# Mutating a helical minibinder against an EspA/EspE-like domain

The target was an ESX-1 secretion-associated protein from Mycobacteriaceae that contains an EspA/EspE-like domain.

Target sequence: MVTWSHARSTLGDGTPQDGAAFDRSDHLRQAQSRVESAAPGARWTGTTADSYAEANSKQGWTLRRMAELDQRLGTEIDRSAAAVAAGRRNLDEVKQWVHDAASAVPPGVDREQTLIPIVRKGIGDVADVVQQTNGDLSAIGARIRTIGNEYRGLGDEPDVSTAVQL

The site lay along the target's helices, roughly from Ser80 to Arg145, where aliphatic side chains mingled with polar and charged ones. The binder was a 76-residue miniprotein that presented two helices to this surface.

Starting binder: MSVEERFEEDLQEMRDILKELKEDAKEAKESGDIDKLLNFERQIEFIEELLKHADEIIAIYRESLGEPNFNFEDNQ

Folding the sequences together gives this model.
């Protein structure tokens, strides 16, 4: 039997969800384009025009960054859902294998002795699938935490910190 | 000790861990630590799936020995 303390220590923080909740990147790209096309032209000269152009460019950069982060997060959410689905399919395959192997055991006085290793292997394989799935999700969770930290870095700007918390 | 009792004893450690995780999740929820709460809830889900599949495999063992079904899955 696989020790559970090892599996617990490798578990990531990602939660399976589809990526539809994070498909707002198109809206952010459109806002980014409008901000960039509104930038003052060469007719604006002097310190005030330089300050306005600088503020507009920083807002555009921030919106582009948020759209990139939203897209990355949606990708990781999709990967998490796929990893969970694959884990469930793998668990079903283990059960089917145990069923098929047990059904292939011929009748006889030593049937129980033959079934014991089949069942033990099945239970061990279930634990291995859980551990493998947890490992995959741990890597995804680490990337999601990195994305979350990058959102918080944008929160040093006044309006970004209230927009997103994951 | 029967073989079935030995299988259940091996799984009891996982049930004890599940109980501890549920207590940890409650504590994380009360303290507002969302990252810990989500982590514990994911671990709980996986242990519950593991235990469910292990119980199903043990049921296959019982059926293969010709023991009566004490949990009916078919609808009658």
């Amino acid at each position: 039997m696989v020790t559970w303390s090892h599996a617990r220590s490798t578990l990531g923080d990602g939660t399976p969800q589809d990526g539809a909740a994070f498909d707002r990147s198109d809206h952010l790209r459109q806002a980014q384009s409008r901000v960039e096309s509104a930038a003052p032209g060469a007719r604006w000269t002097g310190t005030t025009a330089d300050s306005y152009a600088e503020a507009n460019s920083k807002q555009g950069w921030t919106l582009r960054r948020m759209a990139e982060l939203d897209q990355r997060l949606g990708t990781e959410i999709d990967r998490s859902a796929a990893a969970v689905a694959a884990g469930r399919r793998n668990l079903d395959e283990v059960k089917q294998w145990v069923h098929d192997a047990a059904s292939a055991v011929p009748p006889g006085v030593d049937r129980e002795q033959t079934l014991i290793p089949i069942v033990r292997k099945g239970i061990g394989d279930v634990a291995d699938v859980v551990q493998q799935t947890n490992g995959d999700l741990s890597a995804i969770g680490a990337r999601i935490r990195t994305i979350g930290n990058e959102y918080r870095g944008l929160g040093d700007e006044p309006d970004v910190s209230t927009a997103v918390q994951l | 000790m029967s073989v079935e009792e030995r299988f259940e004893e091996d799984l009891q450690e996982m049930r004890d861990i599940l109980k501890e995780l549920k207590e940890d999740a409650k504590e994380a929820k009360e303290s507002g630590d969302i990252d810990k709460l989500l982590n514990f809830e994911r671990q709980i889900e996986f242990i519950e799936e593991l235990l469910k599949h292990a119980d199903e495999i043990i049921a296959i063992y019982r059926e293969s020995l010709g023991e009566p079904n004490f949990n009916f899955e078919d609808n009658q």

Every structure and binding effect described here was computed, and none was measured. All mutations were in the binder. Each variant was built from and compared with the reference, the best design up to that point.

## 1. Position 64

Changing serine 64 to alanine was predicted to be tolerated, with no clear gain. Although the binder shifted, alanine kept serine's backbone hydrogen bond to the target's Arg111 and its contact with Leu115, so the hydroxyl seemed dispensable. The starting design remained the reference.

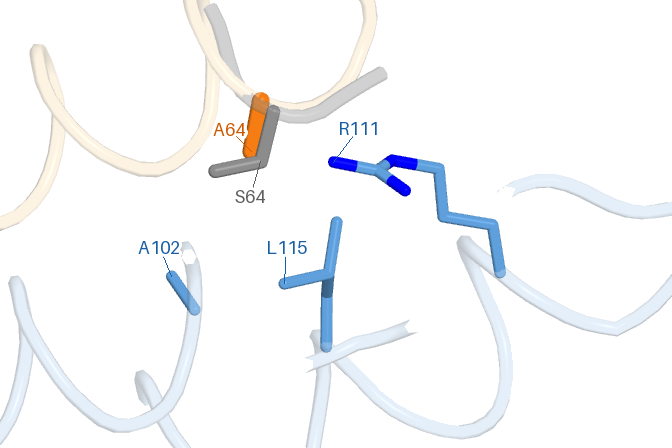
Serine 64 to alanine near the target's Ala102, Arg111 and Leu115, with the old side chain gray, the new one orange and target residues blue. Dashes in these pictures mark polar contacts in a single prediction; the text goes by what most predictions agree on, which may be fewer bonds.

## 2. Positions 3, 40, 53 and 57

This variant combined valine 3 to alanine, phenylalanine 40 to tyrosine, histidine 53 to lysine and isoleucine 57 to leucine, and it came out far ahead in the prediction. The binder settled differently. Leu57 kept the target's Val98 and Gly122 as neighbors but exchanged Val119 for Lys95 and Ile123. Ala3 and Lys53 still met the target's Ile116 and Leu91, respectively, while position 40 stayed out of steady contact. Leucine's branching may have fitted better, but no mutation could be credited alone. All four entered the reference.

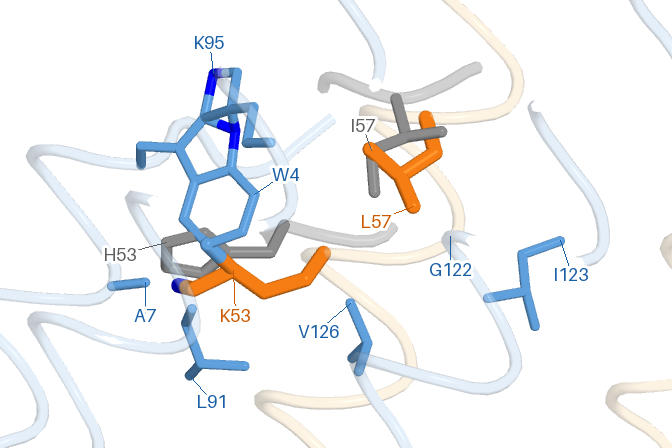
Isoleucine 57 to leucine and histidine 53 to lysine, with the target's Leu91, Lys95, Gly122 and Ile123.

## 3. Position 14

Replacing methionine 14 with leucine was expected to hurt badly. Methionine had no steady partner, whereas leucine reached the target's Ala127 as the binder repositioned. The added contact did not explain the loss, and the reference kept methionine.

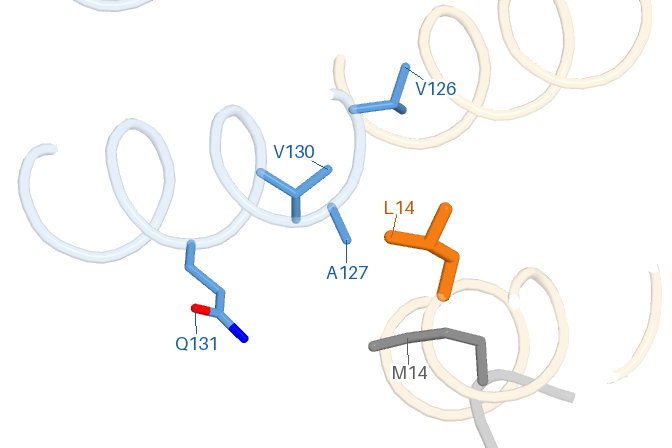
Methionine 14 to leucine beside the target's Val126, Ala127 and Val130.

## 4. Positions 14 and 47

Methionine 14 to leucine, paired with isoleucine 47 to threonine, was predicted to be highly advantageous. Ile47 had only grazed the target's Val130; threonine rested against it and hydrogen-bonded to Asn134. In the altered pose, Leu14 covered the target's Val126, Ala127 and Val130. The binder's Asn39 and Arg42 gained hydrogen bonds to the target's Leu137 backbone and Ser80, respectively, and its Gln43 met Leu137.

Only threonine distinguished this variant from the previous one, so it made the difference when Leu14 was present. Its methyl and hydroxyl groups plausibly suited a boundary between nonpolar and polar surface. Both mutations were carried forward.

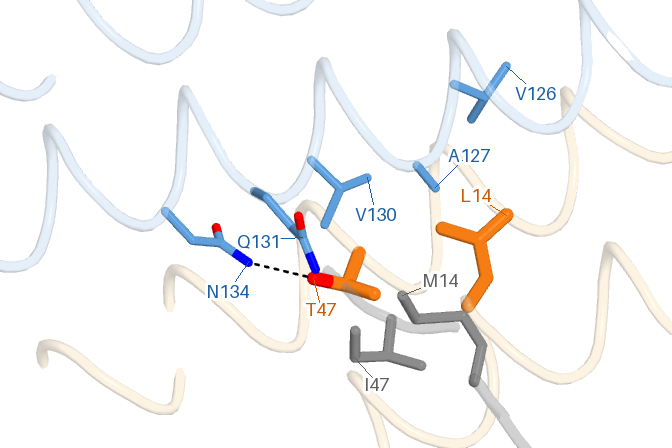
Methionine 14 to leucine and isoleucine 47 to threonine, with the target's Val126, Ala127, Val130 and Asn134.

## 5. Position 46

With phenylalanine 46 changed to leucine, the design fell far behind in the prediction. The ring had spanned the target's Val84, Gly87, Val130 and Thr133, but leucine retained only Thr133. The binder's Leu14 and Thr47 also lost their packing against Val130, although its Lys53 gained a salt bridge to the target's Asp92. Leucine was probably too small to bridge these helices, and Phe46 stayed.

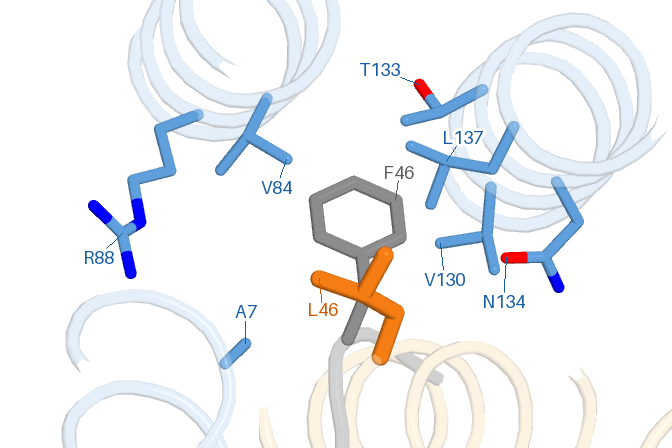
Phenylalanine 46 to leucine among the target's Val84, Val130 and Thr133.

## 6. Position 47

Mutating threonine 47 to tryptophan was predicted to be damaging. The indole touched the target's Val130 and Gln131 but gave up the hydrogen bond to Asn134, which bonded to the binder's Arg42 instead. The binder moved, its Phe7 and Asp10 leaving the target's Ile123 and its Leu14 leaving Val130. The extra bulk may have displaced the first helix. Threonine was retained.

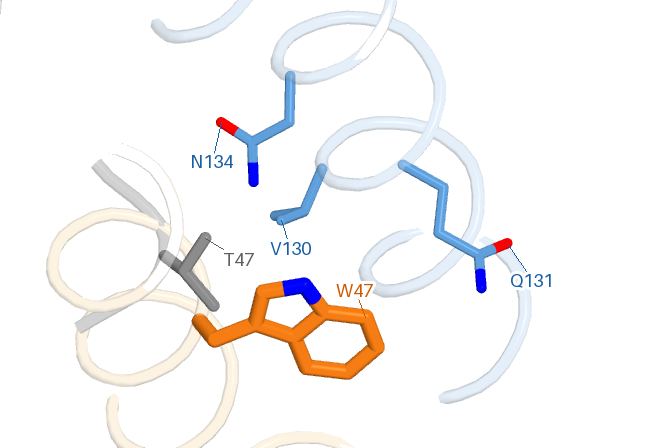
Threonine 47 to tryptophan near the target's Val130, Gln131 and Asn134.

## 7. Positions 7, 33, 38 and 64

Together, phenylalanine 7 to leucine, aspartate 33 to glutamate, leucine 38 to glutamine and serine 64 to alanine were expected to hurt severely. Leu7 kept the target's Arg120 and Ile123 but lost Ile116 and Val119. Glu33 did not maintain the salt bridge to the target's Arg145, Gln38 lost touch with its Arg8, and Ala64 lacked the backbone bond to its Arg111. Any of these losses could have contributed, and the reference stood.

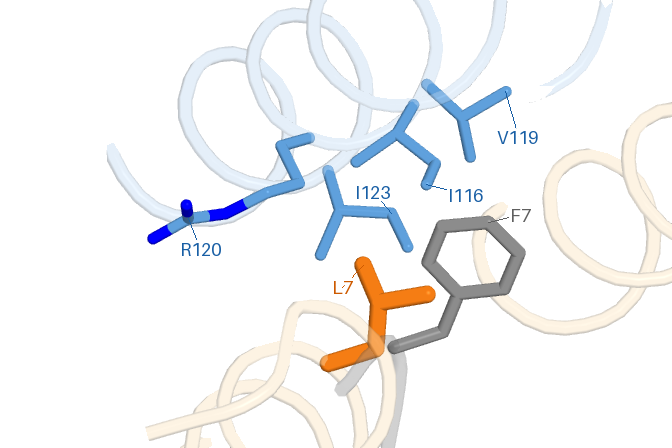
Phenylalanine 7 to leucine, with the target's Ile116, Val119, Arg120 and Ile123.

## 8. Position 60

Isoleucine 60 to lysine came out far behind in the prediction. Isoleucine had lain against the target's Val98 and His99, but the variant could not be placed reliably, leaving its contacts unknown. A positive charge may have been unwelcome beside a nonpolar patch and the target's Lys95. Ile60 was kept.

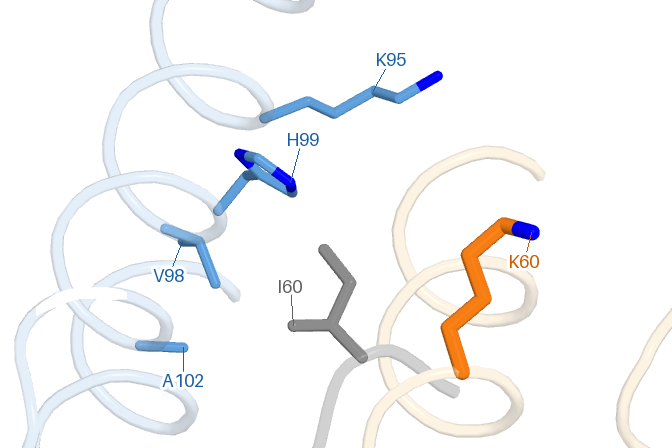
Isoleucine 60 to lysine, laid onto the reference's pose beside the target's Lys95, Val98 and His99.

## 9. Positions 11, 21, 38 and 60

Combining leucine 11 to threonine, leucine 21 to alanine, leucine 38 to arginine and isoleucine 60 to valine was predicted to be damaging. Val60 still reached the target's His99 but no longer Val98. Ala21 lost a faint contact with the target's Asn134, and Arg38 merely brushed its Ala7, where leucine had leaned on its Arg8. Thr11 did meet the target's Ile123 more fully. Reduced nonpolar bulk was a possible cause, though no mutation was isolated. None was adopted.

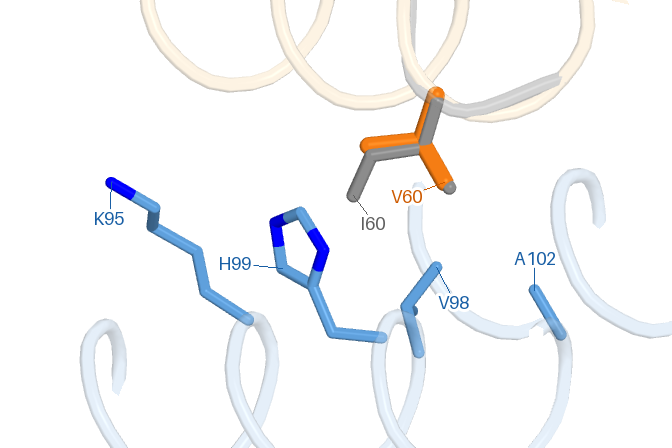
Isoleucine 60 to valine near the target's Val98 and His99.

## 10. Position 42

Exchanging arginine 42 for glutamine was expected to help. Like arginine, glutamine hydrogen-bonded to the target's Ser80 and lay against Leu137, so the local contacts did not explain the gain. Farther away, the binder's Leu11, Glu13 and Ile17 gained packing with the target's Ile123, Ala127 and Val130, respectively. The shorter, neutral side chain perhaps let the first helix sit closer. This variant became the reference.

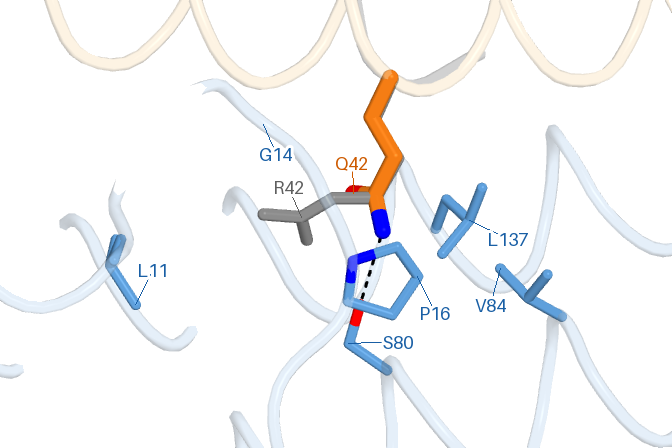
Arginine 42 to glutamine, with the target's Ser80, Val84 and Leu137.

## 11. Position 64

Serine 64 to glutamate left the prediction about level. Glutamate preserved the backbone bond to the target's Arg111 and the contact with Leu115, adding a salt bridge to Arg111 and a contact with Ala102. An ion pair at the edge of an interface may barely repay the water it displaces. Serine remained.

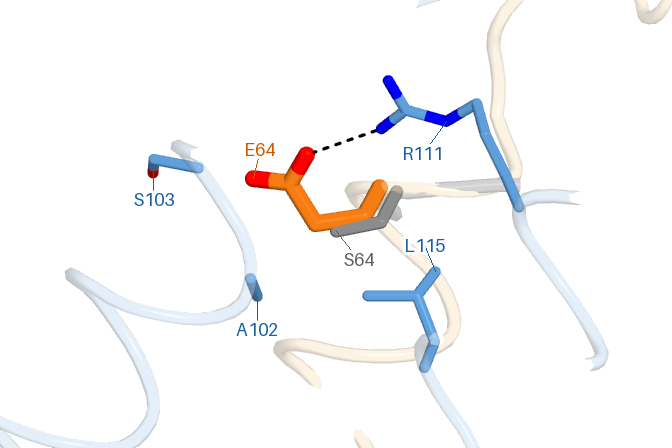
Serine 64 to glutamate beside the target's Ala102, Arg111 and Leu115.

## 12. Position 47

The variant with threonine 47 changed to valine came out behind in the prediction. Valine resembles threonine in shape but cannot hydrogen-bond through its side chain, and it only skimmed the target's Val130 and Asn134. The binder's Glu13 and Ile17 also lost contacts, although its Phe46 gained some. Together with the isoleucine and tryptophan results, this suggested that the hydroxyl mattered. Thr47 stayed.

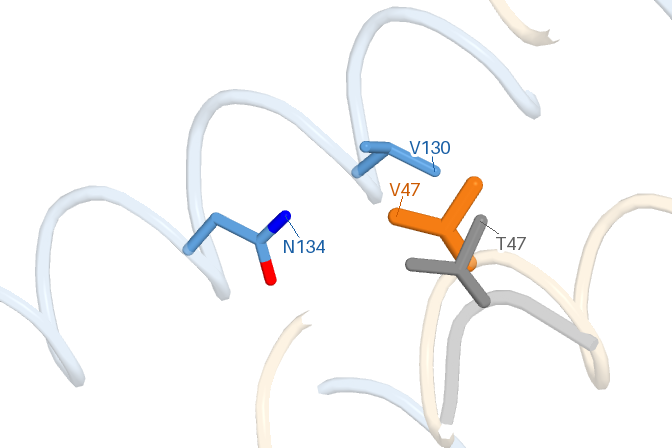
Threonine 47 to valine next to the target's Val130 and Asn134.

## 13. Positions 14, 42, 43 and 57

Leucine 14 to methionine, glutamine 42 to leucine, glutamine 43 to methionine and leucine 57 to isoleucine were jointly predicted to be very damaging. Met14 lost the target's Val130, and Ile57 traded its Lys95 and Ile123 for Val119. Leu42 and Met43 remained against the target but forfeited hydrogen bonds to Ser80 and Ser138, respectively. New contacts from the binder's Asp35 to the target's Thr3 and Trp4 apparently did not compensate. The cost could not be divided among the mutations, and all were discarded.

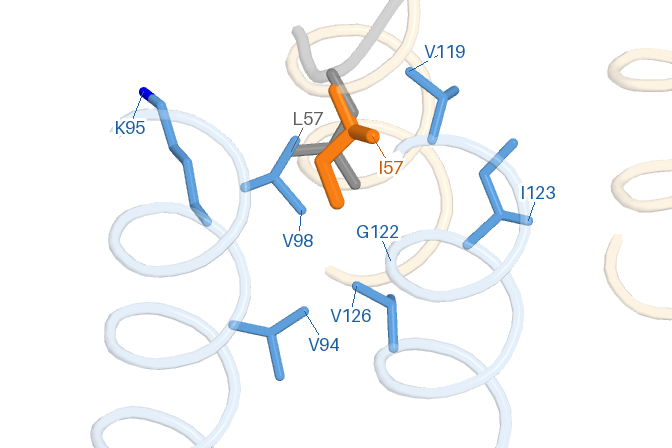
Leucine 57 to isoleucine among the target's Lys95, Val98, Val119, Gly122 and Ile123.

## 14. Position 58

Isoleucine 58 to tryptophan was expected to hurt considerably. Isoleucine had lightly touched the target's Val119 and Ile123, while tryptophan found no steady partner, and the binder's Phe46 lost the target's Val84. These modest changes hardly explained so large an effect; the ring may have disturbed the binder's own packing. The reference was unchanged.

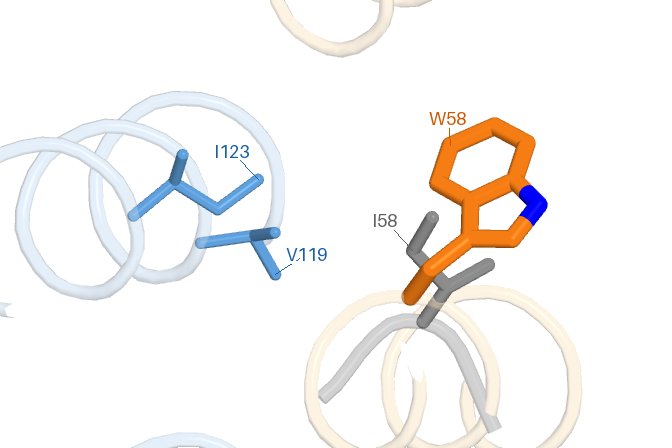
Isoleucine 58 to tryptophan near the target's Val119 and Ile123.

## 15. Positions 6 and 56

Arginine 6 to leucine with glutamate 56 to aspartate was predicted to be tolerated, ranking about even. Leu6 stayed against the target's Arg120 without arginine's like charge, and Asp56 preserved the salt bridge to the target's Lys95. The apparent repulsion may have cost little, or the two effects may have cancelled. Neither mutation was kept.

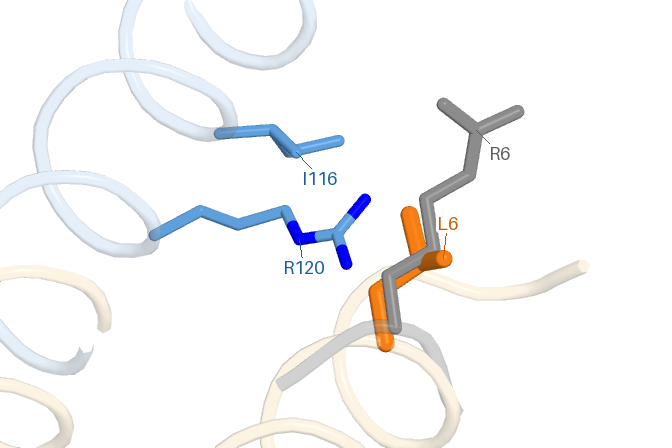
Arginine 6 to leucine, with the target's Ile116 and Arg120.

## 16. Positions 43 and 46

Glutamine 43 to alanine plus phenylalanine 46 to leucine finished far behind in the prediction, and no trustworthy arrangement of the complex emerged. In the reference, Gln43 had contacted the target's Asn134 and Leu137 and hydrogen-bonded to Ser138, beside the patch covered by the binder's Phe46. Leucine 46 had already fared poorly alone, so alanine's share was uncertain. Both mutations were dropped.

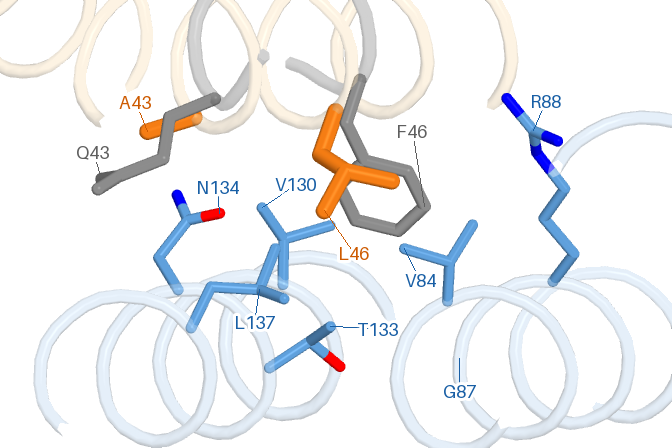
Phenylalanine 46 to leucine and glutamine 43 to alanine, with the target's Val84, Gly87, Val130, Thr133, Asn134 and Leu137.

## The resulting design

Variant 10 was the best overall, far ahead of the start in the prediction and with a confidently modelled interface. Its changes from the start were Ala3, Leu14, Tyr40, Gln42, Thr47, Lys53 and Leu57.

Final binder: MSAEERFEEDLQELRDILKELKEDAKEAKESGDIDKLLNYEQQIEFTEELLKKADELIAIYRESLGEPNFNFEDNQ

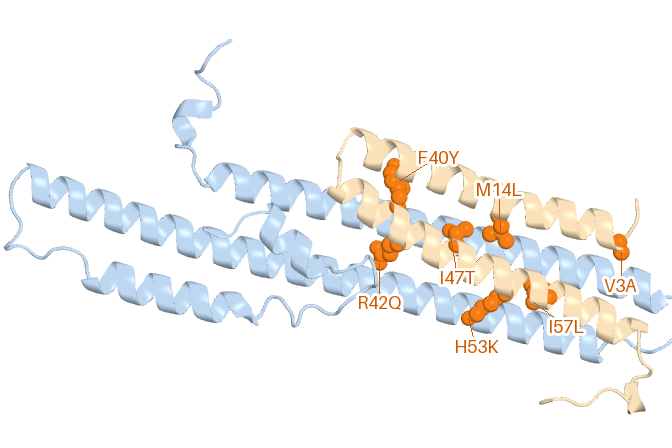
The final complex, with the target pale blue, the binder pale orange and side chains that differ from the start as orange spheres.

## What the target asked of a binder

The predictions favored nonpolar coverage of the target's helices. The clearest preferences were for an aromatic ring at binder position 46, spanning the target's Val84 to Thr133, and for isoleucine at 60, against its Val98. The binder's Phe7, Leu50, Leu57 and Tyr61 extended this coverage, though none was tested alone. Leu14 was favored in company with Thr47, but not with Ile47.

Near the target's Ser80, Asn134 and Ser138, the predictions favored neutral hydrogen-bonding side chains: threonine at binder position 47, glutamine at 42 and, less certainly, glutamine at 43. Positions 6, 56 and 64 appeared permissive, and an extra salt bridge from 64 brought no predicted gain. The changes to avoid were leucine at 46, lysine at 60, tryptophan at 47 or 58, and loss of the hydroxyl at 47.